Point mutants of an antibody Fv designed against a TF-B3 domain-containing protein

The binder covered a surface formed mainly by β-strands on a TF-B3 domain-containing protein from the willow family, Salicaceae. At its centre, near the C-terminus of the sequence used, lay a largely hydrophobic hairpin of two strands joined by a short turn, with charged side chains around it. All structures and binding outcomes described here came from computational prediction, not from measurement.

Target, possibly one domain of the full protein: MEQVAMEKALSKSDATNNRMELPMESLRNFPIPDGQNYFEFVAMDTVDRPWEFKVSTRNEGKYKKPWMSGQWGSYAHEKGLKKGDRVKLIMQVEGNGVRSYRITAERNLAMGIWIPVEDFAS

Starting Fv: VH: QVQLVQSGAEVKKPGASVKVSCKASGYTGTIGQINWMRQAPGQGLEWMGWISLSDGGATYADKFQGRVTFTLDTSISTAYMELSRLRSDDTAVYYCARVIEDDDDDDPVKEIWGQGTLVTVSS VL: DVVMTQSPLSLPVTLGQPASISCRSSQSLLYRNRFNLLHWYLQKPGQSPQLLIYLASNRASGVPDRFSGSGSGTDFTLKISRVEAEDVGVYYCMQMLQLPATFGQGTKLEIK

Here is the predicted structure of the unmutated complex.
């Protein structure tokens, strides 16, 4: 059974930096082990290329700011992501109990219809 | 059952401004765009631009740059279009439009339009 | 700006007969060698426009299967396999590849 683990419209900072801010409500889908402040995983893109990501939190008193790093910068650059693009992480629990993740990106053009971003020969 | 409900018709004099509202009912998604179009009496459709729901950033067709402003009030799920320095050729029906998504990604696209707001500019 | 040219501008049709509307763009609408960024709209008398076909060939929600879209690049066609009375109105093609988004001038479909 697939579910959306994270969905976000990118800020300019998300699209240009080596990390993006994760929505707080999404954090439950990236279970950080006891004794550490990060969770590492692999997500497959739409052409089944693997990308290594890391979800982490900062300890700033009572306020936590989760973000996603690892290969995020490389993913955003290679897919040509821009401010306003929508990124989704889709999670599925496999038959062996292991979580698997897929990542997709879409662009909202005029009239509000989302178009998948895909690798283009450049 | 999602609707976009626009404010009522307006009669304006040249040089005035008008502000048209577009309120979403039944749906409160925060990602996507609201697009604005107009249609002069007896004529075709003209795209004016959009506003992004995620950050309030707007893109305007060059023809309207400097005279039109799009804004959002997310507390009441309402978008606004303000057109200034009106002239008689701004007489048109103004529309807002949005794509509505449900939980089923396999469903065909649903795009809804407001009912239209007639703005009449007469001297 | 991308110019969208529709043909014909007036289309009288007998009920039950097929109809075809052409839309030509001044430049290719093919995005990333996969998606033609062209939509078709119908505006019925006294109503707001409604989306019929998106990305050249996909029917929008609630659109009957007698409507189909085809074409690629610069030449696009909307077909109605069997015209019904409720199909009366003005049909617009619209491109979204280049800003500003632009519409064709419209094709008025009437029952003769």
């Amino acid at each position: 059974m697939e579910q959306v683990a994270m969905e976000k419209a990118l800020s300019k900072s998300d699209a240009t930096n080596n990390r993006m801010e994760l929505p707080m409500e999404s954090l439950r889908n990236f279970p950080i082990p006891d004794g550490q402040n990060y969770f590492e995983f692999v997500a497959m893109d739409t052409v089944d290329r693997p990308w290594e990501f890391k979800v982490s939190t900062r300890n700033e008193g009572k306020y936590k700011k989760p973000w996603m790093s690892g290969q995020w910068g490389s993913y955003a650059h290679e897919k040509g992501l821009k401010k306003g693009d929508r990124v989704k992480l889709i999670m599925q629990v496999e038959g062996n109990g292991v979580r698997s993740y897929r990542i997709t990106a879409e662009r909202n053009l005029a009239m509000g219809i989302w178009i998948p971003v895909e690798d283009f020969a450049s | 059952q999602v609707q976009l409900v626009q404010s009522g018709a307006e009669v304006k004099k040249p040089g005035a401004s008008v502000k048209v509202s577009c309120k979403a009912s039944g749906y409160t998604g925060t990602i996507g765009q609201i697009n604005w179009m107009r249609q002069a009496p007896g004529q075709g459709l003209e795209w004016m631009g959009w506003i992004s729901l995620s950050d309030g950033g707007a893109t305007y067709a060059d023809k309207f740059q400097g005279r039109v402003t799009f804004t959002l009030d997310t507390s009441i799920s309402t978008a606004y279009m303000e057109l200034s320095r009106l002239r008689s050729d701004d007489t048109a029906v103004y529309y807002c439009a949005r794509v509505i998504e449900d939980d089923d990604d396999d469903d065909p696209v649903k795009e809804i339009w407001g009912q239209g707001t007639l703005v009449t500019v007469s001297s | 700006d991308v110019v969208m040219t529709q043909s014909p501008l007036s289309l009288p049709v007998t009920l039950g007969q097929p109809a075809s509307i052409s839309c030509r763009s001044s430049q290719s609408l093919l995005y990333r060698n996969r998606f033609n960024l062209l939509h078709w709209y119908l505006q019925k008398p006294g109503q707001s426009p409604q989306l019929l076909i998106y990305l050249a060939s996909n029917r929008a929600s609630g659109v009957p299967d007698r409507f189909s879209g085809s074409g690629s690049g610069t030449d696009f066609t909307l077909k109605i396999s069997r015209v019904e009375a409720e199909d009366v109105g003005v049909y617009y093609c619209m491109q979204m590849l280049q800003l500003p988004a632009t519409f064709g001038q419209g094709t008025k479909l009437e029952i003769k």

The prefixes H: and L: mark the binder's heavy and light chains, and target residues carry no prefix. Numbering is sequential along each chain and follows no antibody scheme.

In the starting model, the hairpin ran from Arg107 to Pro116, and its tip, Ala110 and Met111, sat between the two antibody chains. At the rim, H:Asp55, H:Glu101 and H:Asp105 formed salt bridges with Lys83, Arg86 and Lys88, respectively. Each mutant was made from, and compared with, the best design up to that point, called the working design.

H:Gln33Asn, in CDR-H1, was predicted to bind far worse. The glutamine had lain against Asn108 and Gly112, hydrogen bonding to Asn108 and to the backbone of Leu109 and Gly112. The mutant could not be placed on the target with confidence. Asparagine has the same amide on a side chain one methylene shorter, and probably could not reach these partners. The starting design was retained.

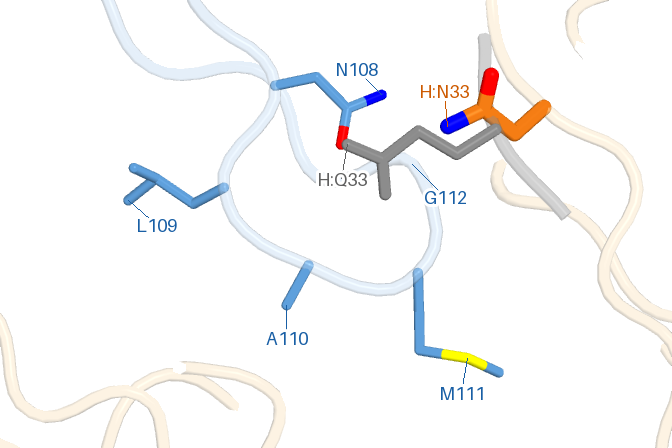
Close-up of H:Gln33Asn, with the old side chain in gray, the new one in orange and target residues Asn108 to Gly112 in blue. Here and below, any dashes link polar atoms that lie close in one sampled model; the description keeps to bonds found in a majority of the models.

L:Tyr31Asp, in CDR-L1, was expected to reduce affinity greatly and was discarded. The tyrosine had hydrogen bonded to Arg107 and rested against Ile115, whereas the mutant gave no reliable model of the complex. Although aspartate could in principle pair with arginine, it lacks the reach and nonpolar surface of the ring, and its charge would probably sit poorly beside Ile115.

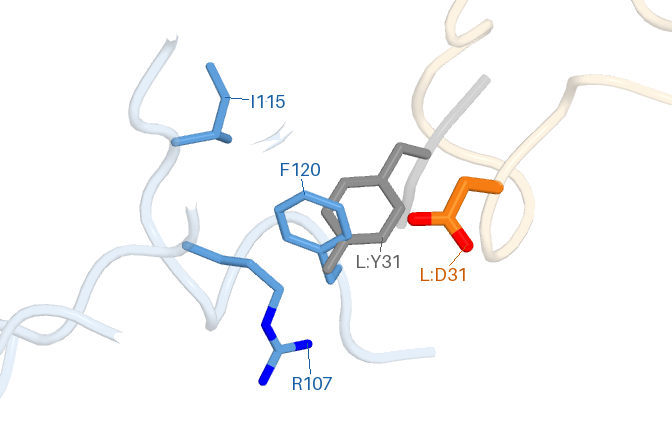
L:Tyr31Asp with target residues Arg107, Ile115 and Phe120.

The framework mutant L:Tyr54Pro was predicted to bind much worse and was dropped. The tyrosine had only grazed Ile113, yet with proline the binding mode became uncertain. So small a contact did not explain the loss. More likely, proline, which restricts the backbone and lacks an amide hydrogen, distorted the strand leading into CDR-L2.

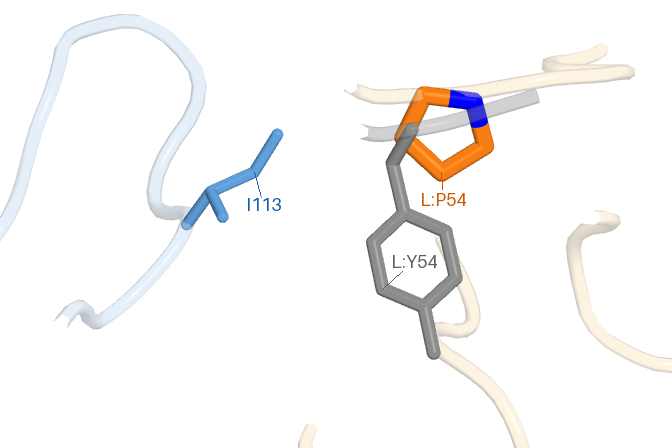
L:Tyr54Pro with target residue Ile113.

H:Gly57Asp, in CDR-H2, was expected to enhance affinity and entered the working design. The glycine had made no consistent contact with the target, while the aspartate formed a salt bridge with Lys83, already the partner of H:Asp55. A second carboxylate beside this lysine plausibly improved the charge complementarity at the rim.

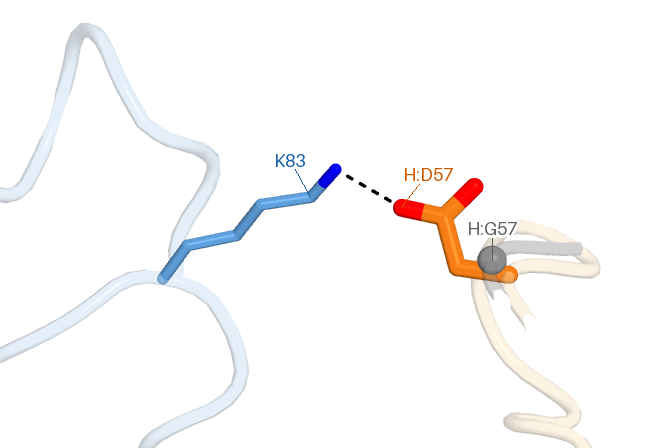
H:Gly57Asp with target residue Lys83.

With H:Ala97Val, at the base of CDR-H3, the Fv was predicted to bind worse. The alanine had scarcely reached Met111, and valine packed directly against it. However, H:Trp113 lost its contact with Met111, L:Met96 left Leu109, and L:Arg32 exchanged a hydrogen bond to the Val117 backbone for contact with Phe120. The added bulk may have crowded the methionine and altered how the hairpin was seated. Alanine was kept.

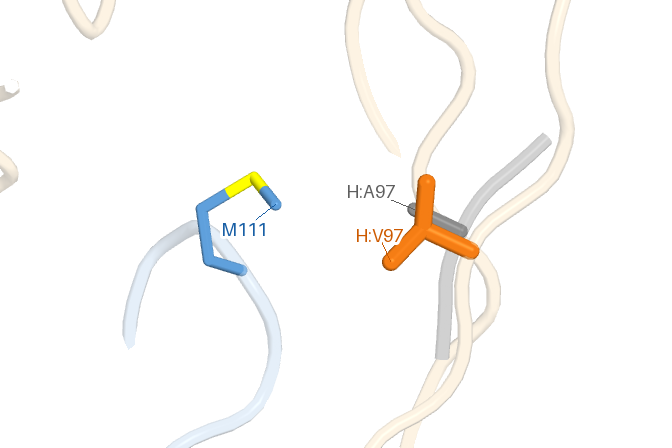
H:Ala97Val with target residue Met111.

H:Ile31Leu, in CDR-H1, was expected to reduce affinity and was not adopted. Isoleucine had packed against Glu7 and Trp114; leucine stayed on Glu7 but met Arg86 in place of the tryptophan. The hydrogen bonds from H:Gln33 to the backbone of Leu109 and Gly112 disappeared, as did that from H:Asn35 to the Met111 backbone. Meanwhile L:Tyr31 reached Leu109, and L:His39 touched Met111 and bonded to the Ala110 backbone. This suggested that the hairpin had shifted toward the light chain, whose new contacts did not make up for those lost.

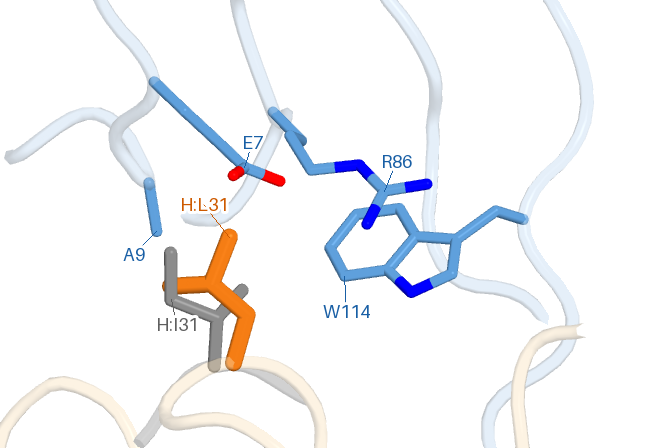
H:Ile31Leu with target residues Glu7, Ala9, Arg86 and Trp114.

The CDR-L3 mutant L:Met96Ala was predicted to bind better and became the working design, with H:Gly57Asp retained. Methionine had contacted both Leu109 and Ala110. Alanine kept only the Ala110 contact, while H:Trp50 came against Leu109. The smaller side chain may have let the hairpin tip settle more easily between the chains.

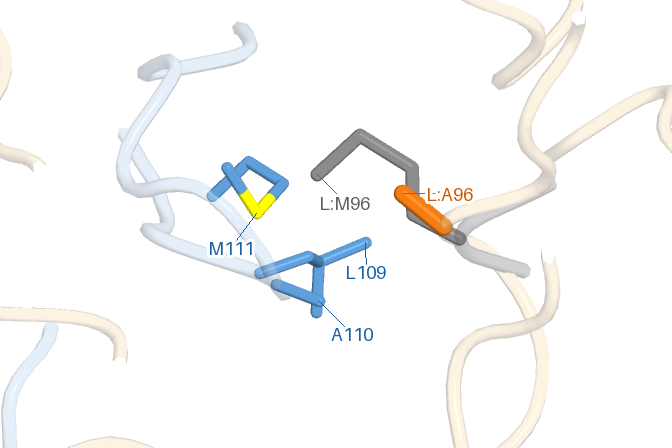
L:Met96Ala with target residues Leu109, Ala110 and Met111.

L:Arg34Lys, in CDR-L1, was expected to leave affinity about the same and was not carried forward. The arginine, paired with Glu118 in the starting model, only brushed Asp119 in the working design, and lysine lay against Phe120. The positive charge was conserved, and the shifting partners suggested a loosely held edge of the interface.

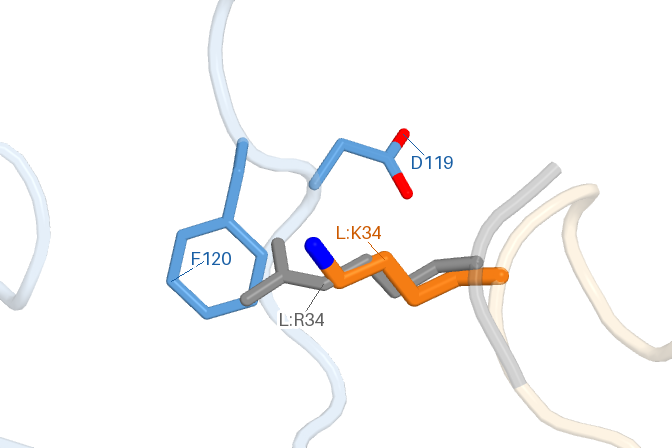
L:Arg34Lys with target residues Asp119 and Phe120.

H:Ser54Arg, in CDR-H2, was predicted to bind worse, so serine stayed. Serine had made marginal contact with Ala9, whereas arginine extended along Ala9, Leu10 and Ser11 and hydrogen bonded to the Leu10 backbone. These added contacts did not account for the result. Possible costs were the ordering of a long side chain and a positive charge in a loop whose aspartates engaged Lys83.

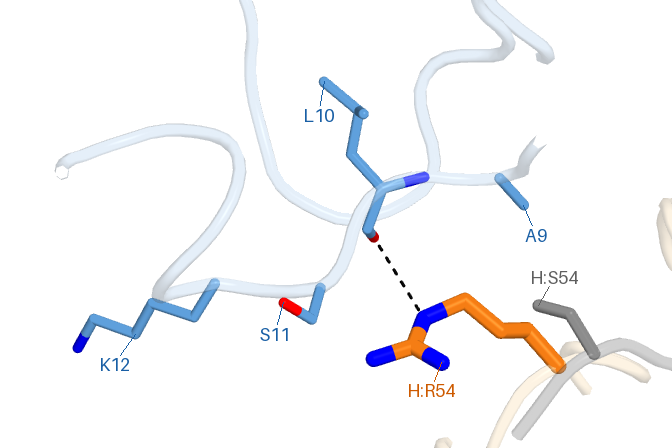
H:Ser54Arg with target residues Ala9 to Lys12.

In CDR-L3, L:Ala101Val was expected to reduce affinity and was set aside. Neither side chain did more than graze Ala110. Elsewhere, H:Trp47 lost its contact with Ala110 and H:Trp50 its contact with Leu109, although H:Ile31 reached Ala9 and H:Gln33 gained hydrogen bonds to Asn108 and the Met111 backbone. The effect appeared indirect, with the branched side chain perhaps disturbing the packing around the tip.

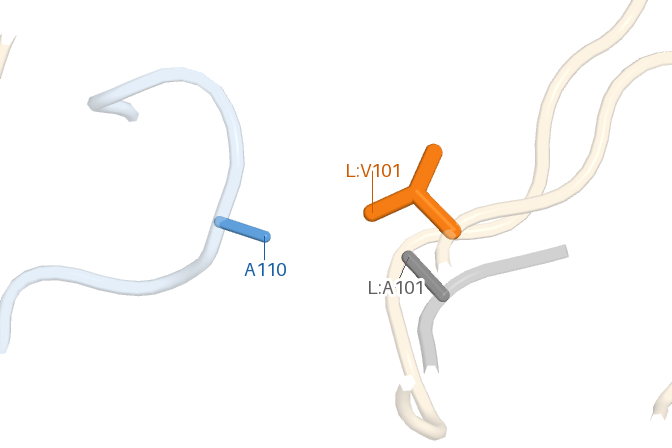
L:Ala101Val with target residue Ala110.

L:Leu37Ile, in CDR-L1, was predicted to bind better and joined H:Gly57Asp + L:Met96Ala in the working design. Both isomers packed against Leu109 and Ile115, and the mutant lost the contacts of H:Trp50 with Leu109 and of H:Trp113 with Met111. The contacts therefore offered no clear reason for the gain, although isoleucine may have fitted this hydrophobic patch more closely. Those two tryptophan contacts seemed dispensable, so their loss alone was unlikely to explain the earlier valine mutants.

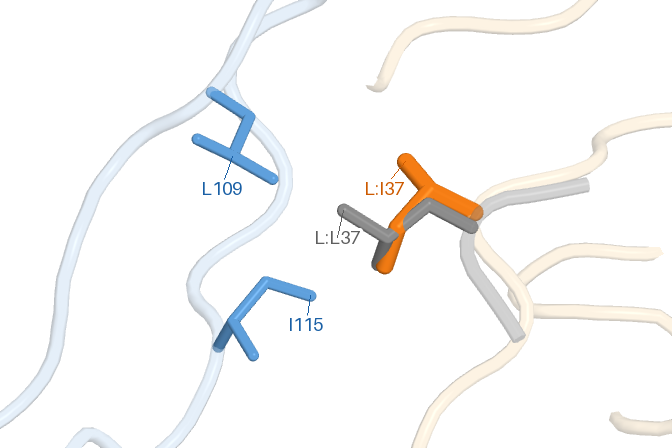
L:Leu37Ile with target residues Leu109 and Ile115.

The CDR-H3 mutation H:Val99His was expected to reduce affinity and was rejected. Histidine lay on Gly112 and Ile113 as valine had, but H:Val109 and L:His39 both parted from Ile113, and the salt bridge between H:Asp105 and Lys88 was lost. New contacts of H:Trp113 with Met111 and of L:Leu55 with Ile113 apparently did not compensate. The larger, more polar ring probably suited this close nonpolar packing poorly.

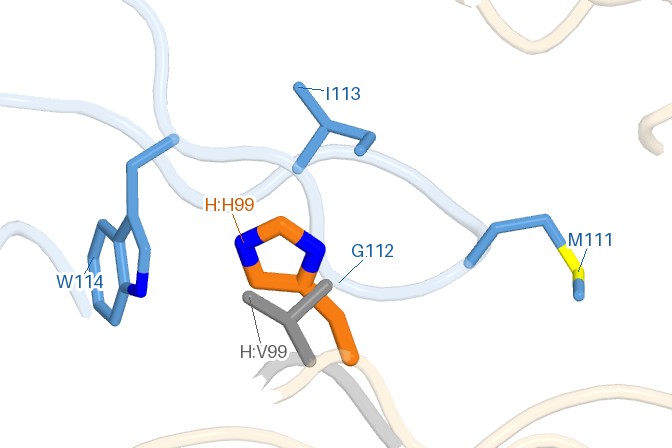
H:Val99His with target residues Met111 to Trp114.

With L:Arg32Asn, in CDR-L1, the Fv was predicted to bind about equally well, and the working design was unchanged. Arginine had packed against Val117 and bonded to its backbone, but lay near the like charge of Arg107. Asparagine hardly reached Val117, while L:Arg34 gained a hydrogen bond to the Glu118 backbone. That bond and the relief of repulsion may have balanced the lost contacts.

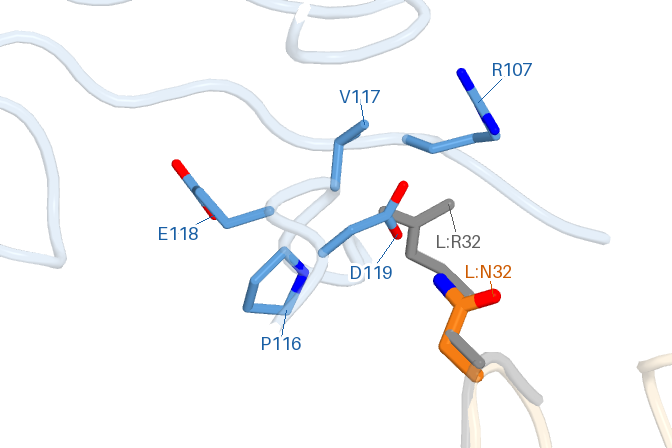
L:Arg32Asn with target residues Arg107 and Pro116 to Asp119.

L:Leu97Val, in CDR-L3, was expected to have little effect on affinity, and leucine was kept. Leucine had only skimmed Leu109, and valine made no persistent target contact, although H:Trp113 returned to Met111. This side chain seemed to contribute little to the interface.

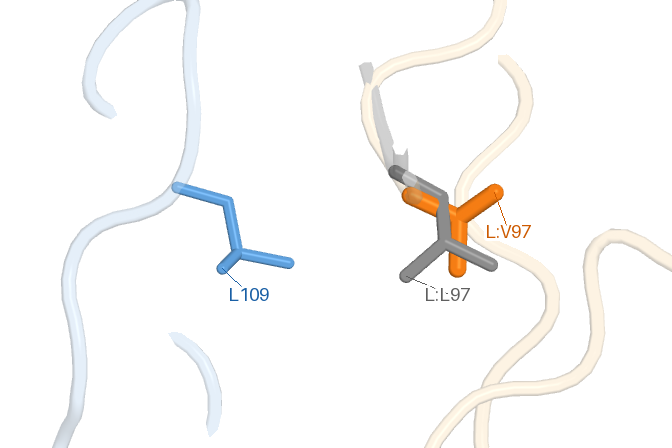
L:Leu97Val with target residue Leu109.

The CDR-L2 mutant L:Leu55Ile was predicted to bind much like the working design and did not replace it. Leucine had contacted Ile115, and isoleucine contacted both Ile113 and Ile115. Either aliphatic side chain appeared adequate to cover this face of the strand.

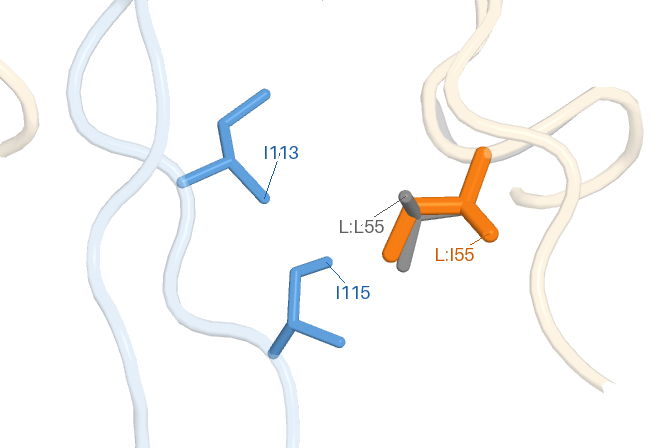
L:Leu55Ile with target residues Ile113 and Ile115.

The highest-ranked variant of the series was H:Gly57Asp + L:Leu37Ile + L:Met96Ala. It was predicted to bind far better than the starting Fv, and its interface was modelled with confidence.

Final Fv: VH: QVQLVQSGAEVKKPGASVKVSCKASGYTGTIGQINWMRQAPGQGLEWMGWISLSDGDATYADKFQGRVTFTLDTSISTAYMELSRLRSDDTAVYYCARVIEDDDDDDPVKEIWGQGTLVTVSS VL: DVVMTQSPLSLPVTLGQPASISCRSSQSLLYRNRFNILHWYLQKPGQSPQLLIYLASNRASGVPDRFSGSGSGTDFTLKISRVEAEDVGVYYCMQALQLPATFGQGTKLEIK

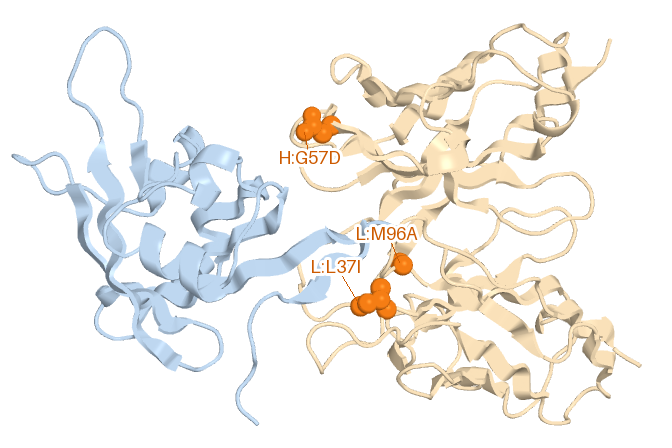
The whole final complex, with the target in pale blue, the binder in pale orange and the side chains of H:Asp57, L:Ile37 and L:Ala96 as orange spheres.

Overall, the predictions favored a binder that enclosed the hairpin in a close-fitting, mostly nonpolar cleft. H:Met37 and L:Met94 met Met111, while H:Trp47, H:Trp50 and L:Ala96 surrounded Ala110. Near this tip, alanine was preferred to the larger residue compared with it at H:97, L:96 and L:101. Along the strands, the favored side chains were β-branched and aliphatic: H:Ile31 against Trp114, H:Val99 against Gly112 and Ile113, and L:Ile37 against Leu109 and Ile115.

The favored polar contacts were a glutamine at H:33 long enough to reach the hairpin backbone, supported in the models by H:Asn35, and a tyrosine at L:31 spanning Arg107 and Ile115. Acidic side chains matched the basic rim, with H:Asp55 and H:Asp57 at Lys83, H:Glu101 at Arg86 and H:Asp105 at Lys88, although only H:57 among these was tested by mutation. Positions L:32, L:34, L:55 and L:97 each tolerated the one substitution tried. The predictions argued against added bulk around the tip, a shorter amide at H:33, leucine at H:31, aspartate at L:31, arginine at H:54 and proline at L:54, and extra contacts alone were no guarantee of higher predicted affinity.